Engineer: The site combines glutamine-rich helices, charged arginines and glutamates, and a few hydrophobic side chains. How does an antibody grip a surface where so many groups are already well served by water?

Analyst: It has to replace that water with well-placed polar partners and close packing. The target is the POTRA domain of the cell division protein FtsQ from Alcanivorax borkumensis, and the binder is an antibody Fv. All structures and binding effects here are computed, not measured.

Engineer: The target sequence is: YPIRKVGVDGVTDVRRQQQIETALAALVREENYFSVPLEEIYQQSQGLSWVEEVSVRRQWPDTVVLTVEER

The starting Fv is: VH: EVQLQQPGPVLVKPGPSVKISCKASGFTFTDHHMHWVKQSHGKSLEWIGLVIPKRGNTYYNQQFKGKATLTVDTSSSTAYMDLNSLTSEDSAVYYCTRDDHDDGAFDVWGTGTTVTVSS VL: QIVLTQSPALMAASPGEKVTITCSVSSSNVGVDIHWYQQKSETSPKPWIYGTSNLVSGVPVRFSGSGSGTSYSLTISSMEAEDAATYYCQQNNFQPKTFGGGTKLEIK

Numbering runs sequentially along each chain, and residues without a VH or VL label are the target's. What happens with VH H33M, VH D100Y and VL V30S together?

Analyst: VH H33, in CDR-H1, lies against S49 and hydrogen-bonds to the V51 backbone. VH D100, in CDR-H3, bonds to S49 through its backbone, and VL V30, in CDR-L1, grazes T22. The variant is predicted to be very damaging, with no reliable docking arrangement. Disturbing two neighbours of S49 may be responsible, but the changes can't be separated.

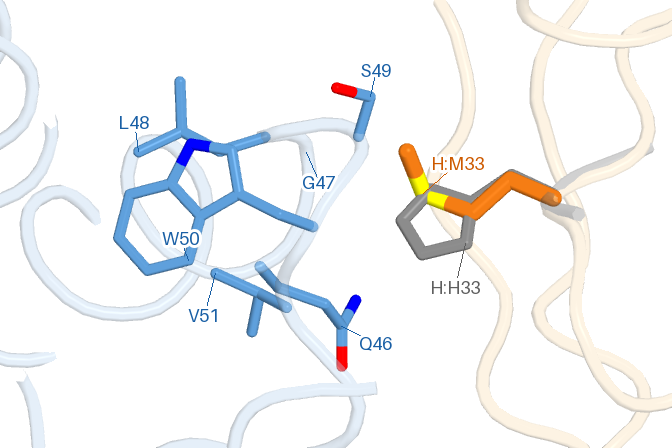
VH H33M near target residues Q46 to V51, with the variant laid onto the earlier pose, the old side chain gray, the new one orange and the target blue. Here and below, any dashes link polar atoms that lie close in one sampled model; the description keeps to bonds found in a majority of the models.

Engineer: What about VH D31S, VH I52A and VL G31L on the starting design?

Analyst: VH D31 only brushes R71, VH I52 in CDR-H2 rests on Q46 and E52, and VL G31 skims T22. Computed binding goes up, making this the current lead. VH S31 forms a backbone hydrogen bond to R71, while VH A52 has no lasting contact. VL L31 settles against Q18 and Q19, and nearby VL D33 gains a salt bridge with R15 and a hydrogen bond to Q19. Leucine plausibly covers helix surface that glycine leaves bare, though no single change can take the credit.

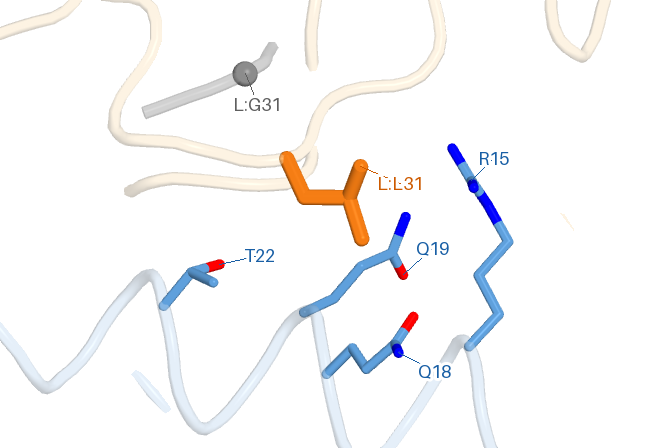
VL G31L with target residues R15, Q18, Q19 and T22.

Engineer: From that lead, how do VH R55S, VL L31D and VL Q95R fare?

Analyst: VH R55 forms salt bridges with E53 and E69, and VL L31 covers Q18 and Q19. VL Q95, in CDR-L3, sits against Q44 and G47, its backbone bonded to Q44. Computed binding goes down sharply, and no trustworthy complex emerges. The set removes a charge pairing and puts charges at two packing positions, any of which could hurt.

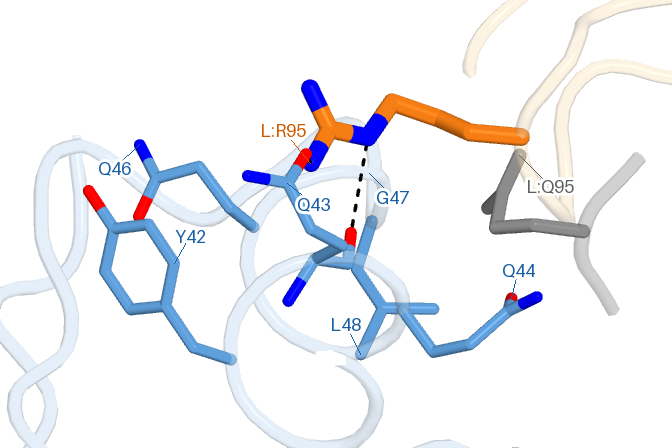
VL Q95R with target residues Y42, Q43, Q44, Q46, G47 and L48.

Engineer: And VL V32I by itself?

Analyst: VL V32 hydrogen-bonds to R15 through its backbone. The change is predicted to be damaging. Isoleucine holds no stable contact, VL L31 and VL D33 both let go of Q19, and contacts gained elsewhere don't compensate. Since the side chain is away from the target, I infer an effect on the shape of CDR-L1.

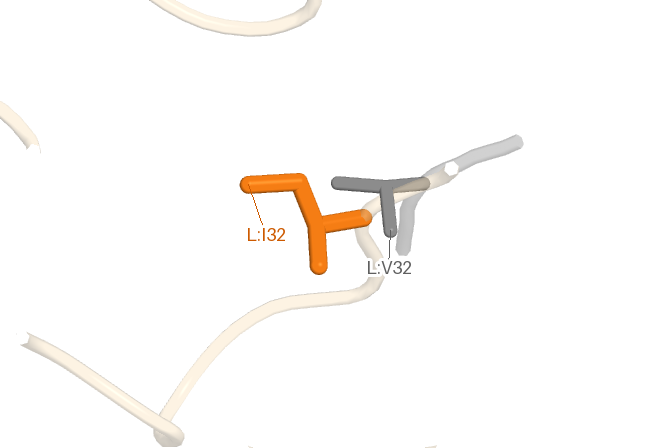
VL V32I, with no target residue close enough to be drawn.

Engineer: What does VH G104L do?

Analyst: This CDR-H3 glycine makes a backbone hydrogen bond to S49. Computed binding goes down steeply, leaving no credible pose. Glycine needs little room and allows unusual backbone angles, so leucine may crowd the interface or distort the loop.

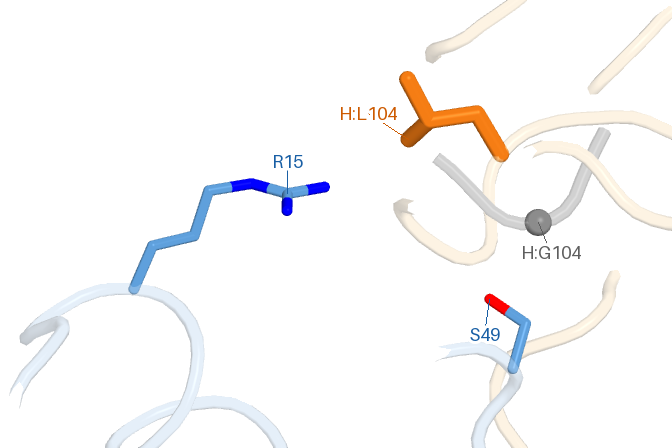
VH G104L with target residues R15 and S49.

Engineer: In the same loop, what about VH D99E?

Analyst: VH D99 presses against S49. Although the charge is preserved, the change is predicted to be severely damaging, and the Fv finds no dependable placement. The extra methylene probably pushes the carboxylate out of a closely fitted position.

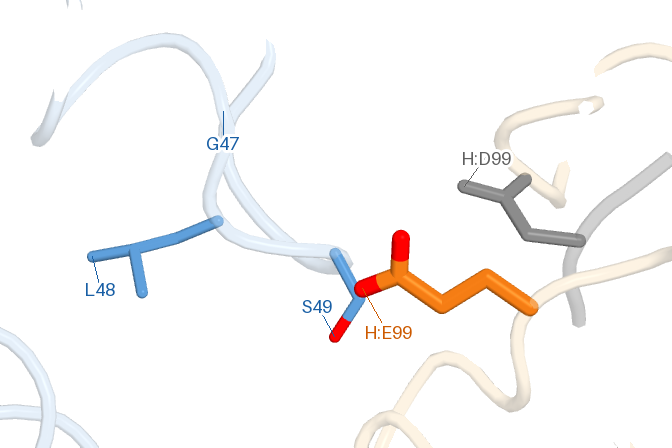
VH D99E with target residues G47, L48 and S49.

Engineer: Suppose we combine VH H101E, VH D102E and VL Q95Y.

Analyst: VH H101 lies on R71 and hydrogen-bonds with S49, W50 and R71. VH D102 pairs with R16, and VL Q95 contacts Q44 and G47. Computed binding goes down a long way. VH E102 keeps the salt bridge and VH E101 still touches R71, but the histidine's hydrogen bonds vanish, as does the one from VH G104 to S49. VL Y95 hardly reaches Q43 and Q44. Placing acids near arginines apparently can't offset a loosening of both CDR3 loops.

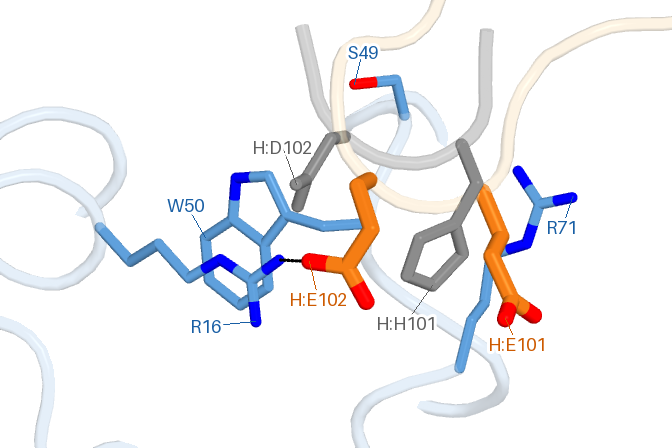
VH H101E and VH D102E with target residues R16, S49, W50 and R71.

Engineer: Back in CDR-L1, how does VL V32N compare with the current lead?

Analyst: The valine's contact is again its backbone bond to R15, and computed binding goes down. Asparagine makes no persistent contact, the bond from VL D33 to Q19 disappears, and VH R55 loses its salt bridge with E53. A larger hydrophobic residue and a polar one have the same effect here, suggesting that valine's particular shape supports the loop.

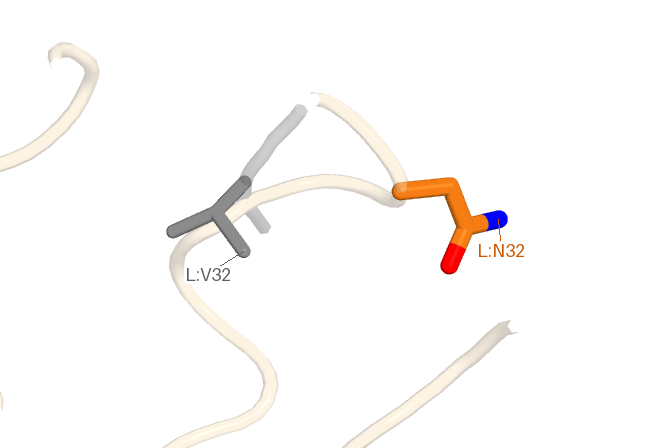
VL V32N, with the old binder laid onto the new pose and no target residue close enough to be drawn.

Engineer: What about VH A52I, which restores the starting residue?

Analyst: The alanine has no consistent contact with the target. The change is predicted to be strongly advantageous, and this variant becomes the current lead. Isoleucine rests on Q46, VH H33 packs against G47 and bonds to its backbone, and VL F94 reaches L27. The backbone bonds from VH H101 and VH G104 to S49 are lost, so filling the space beside Q46 seems to matter more. The earlier gain therefore probably comes from VH D31S, VL G31L or both, despite the alanine.

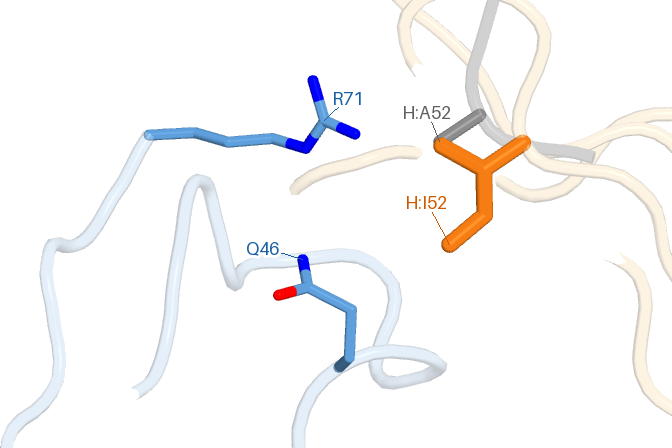
VH A52I with target residues Q46 and R71.

Engineer: On that background, what does VL K97F do?

Analyst: In the current lead, this CDR-L3 lysine only skirts G47. Computed binding goes up, so the change is carried forward. Phenylalanine is just as marginal against G47, but VH G104 regains its bond to S49 and VL N93 gains one to Q19. Direct contact doesn't explain the gain. Perhaps the ring steadies the neighbouring loops, or removes a poorly compensated charge.

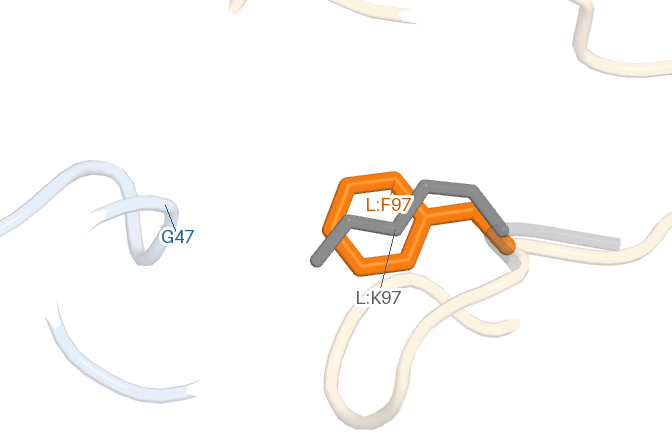
VL K97F with target residue G47.

Engineer: How about VH D99S, VH D100Y and VL F94Y?

Analyst: Both aspartates meet S49, VH D99 by packing and VH D100 through its backbone. VL F94 nestles against A23, L27 and Q44. The combination is predicted to be highly damaging and yields no convincing complex. A hydroxyl may suit that largely hydrophobic patch poorly, but VH D99 is already known to be sensitive in these predictions, and VH D100Y also appears in another strongly disfavored variant.

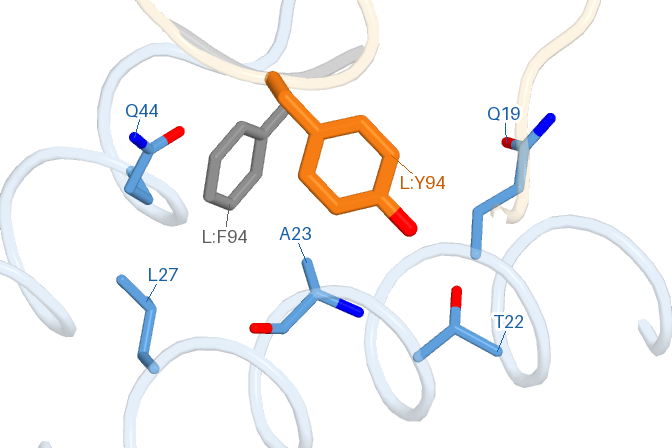
VL F94Y, with the variant laid onto the earlier pose, near target residues Q19, T22, A23, L27 and Q44.

Engineer: In CDR-H2, what follows from VH K54H?

Analyst: The lysine forms a salt bridge with E52. The change is predicted to be tolerated, with no real difference, so the current lead stays. Histidine hydrogen-bonds to E52 instead, which suggests a polar partner is enough there.

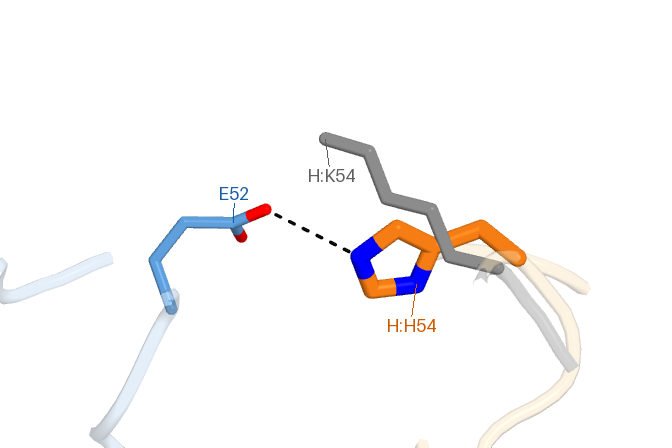
VH K54H with target residue E52.

Engineer: What does VL Q95R do alone?

Analyst: The glutamine now hydrogen-bonds to both the side chain and backbone of Q43, and contacts Q44 by packing and a backbone bond. Computed binding goes down heavily. Arginine retains much of this but loses the bond to the Q43 side chain, while VH H33 leaves G47 and VH I52 leaves Q46. The longer, charged side chain probably shifts how the Fv sits on this helix.

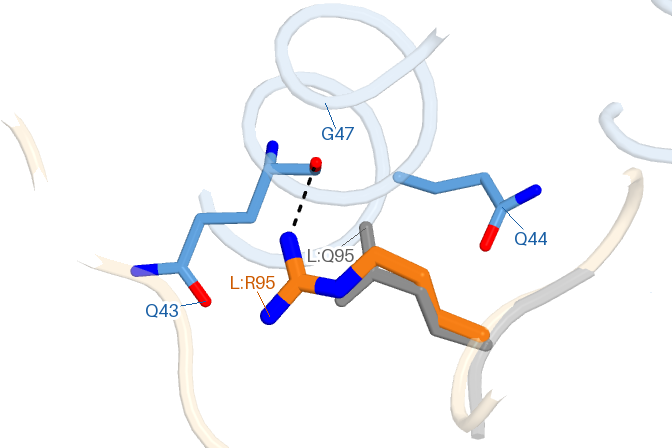
VL Q95R with target residues Q43, Q44 and G47.

Engineer: And VH D102N?

Analyst: The aspartate holds R16 by a salt bridge and a backbone hydrogen bond. Computed binding is essentially unchanged, so the change is tolerated but not adopted. Asparagine keeps just the backbone bond. The charge pairing seems to add little, perhaps because water competes for it.

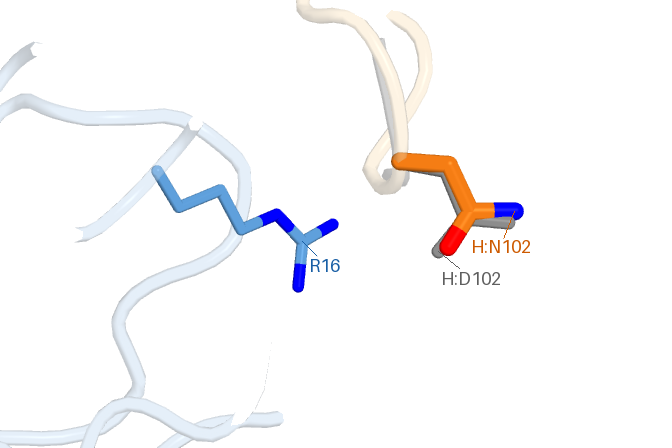
VH D102N with target residue R16.

Engineer: What happens with VH S31D, VH I52L and VL Q95Y?

Analyst: VH S31 bonds to R71 through its backbone, VH I52 lies on Q46, and VL Q95 engages Q43 and Q44. The set is predicted to be very damaging. VH D31 and VH L52 preserve those contacts, but VL Y95 lacks the hydrogen bonds to Q43. VH R55 also slips off Q46, and VH Y59 off G47. Losing the glutamine's amide is a reasonable suspect, although the other changes may contribute.

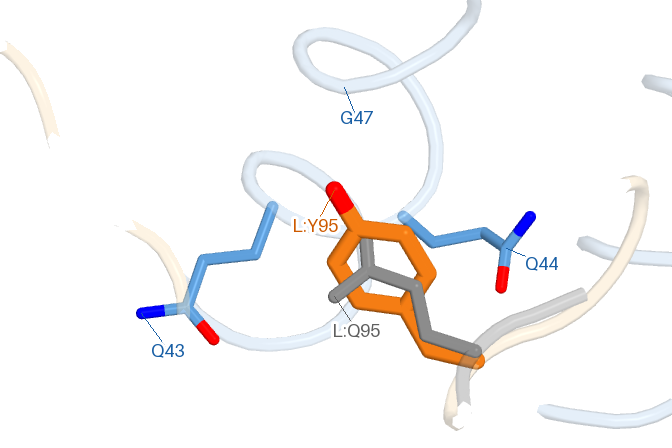
VL Q95Y with target residues Q43, Q44 and G47.

Engineer: Which design comes out best overall?

Analyst: The one carrying VH D31S, VL G31L and VL K97F, with VH I52 restored. Its modelled interface is confident, and its computed binding is far above that of the start.

Its sequence is: VH: EVQLQQPGPVLVKPGPSVKISCKASGFTFTSHHMHWVKQSHGKSLEWIGLVIPKRGNTYYNQQFKGKATLTVDTSSSTAYMDLNSLTSEDSAVYYCTRDDHDDGAFDVWGTGTTVTVSS VL: QIVLTQSPALMAASPGEKVTITCSVSSSNVLVDIHWYQQKSETSPKPWIYGTSNLVSGVPVRFSGSGSGTSYSLTISSMEAEDAATYYCQQNNFQPFTFGGGTKLEIK

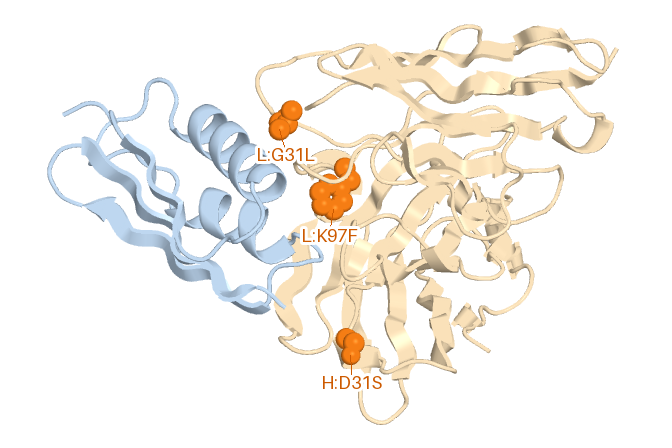
The whole final complex, with the target pale blue, the binder pale orange and the side chains that differ from the start as orange spheres.

Engineer: So what does this target want from a binder?

Analyst: The predictions favor a close fit along Q43 to G47, with branched hydrophobic bulk at VH 52 and glutamine's neutral amide at VL 95. Around S49, they favor a short aspartate at VH 99 and glycine at VH 104. On the helix running from R15 to L27, the best design uses leucine at VL 31, aspartate at VL 33 and phenylalanine at VL 94, though none is tested alone. Valine at VL 32 and phenylalanine at VL 97 seem to help indirectly.

The salt bridges from VH 54 and VH 102 each look replaceable by neutral polar contacts. What the predictions disfavor is emptying VH 52, enlarging VH 99 or VH 104, swapping VL V32 for isoleucine or asparagine, and putting arginine, or possibly tyrosine, at VL 95.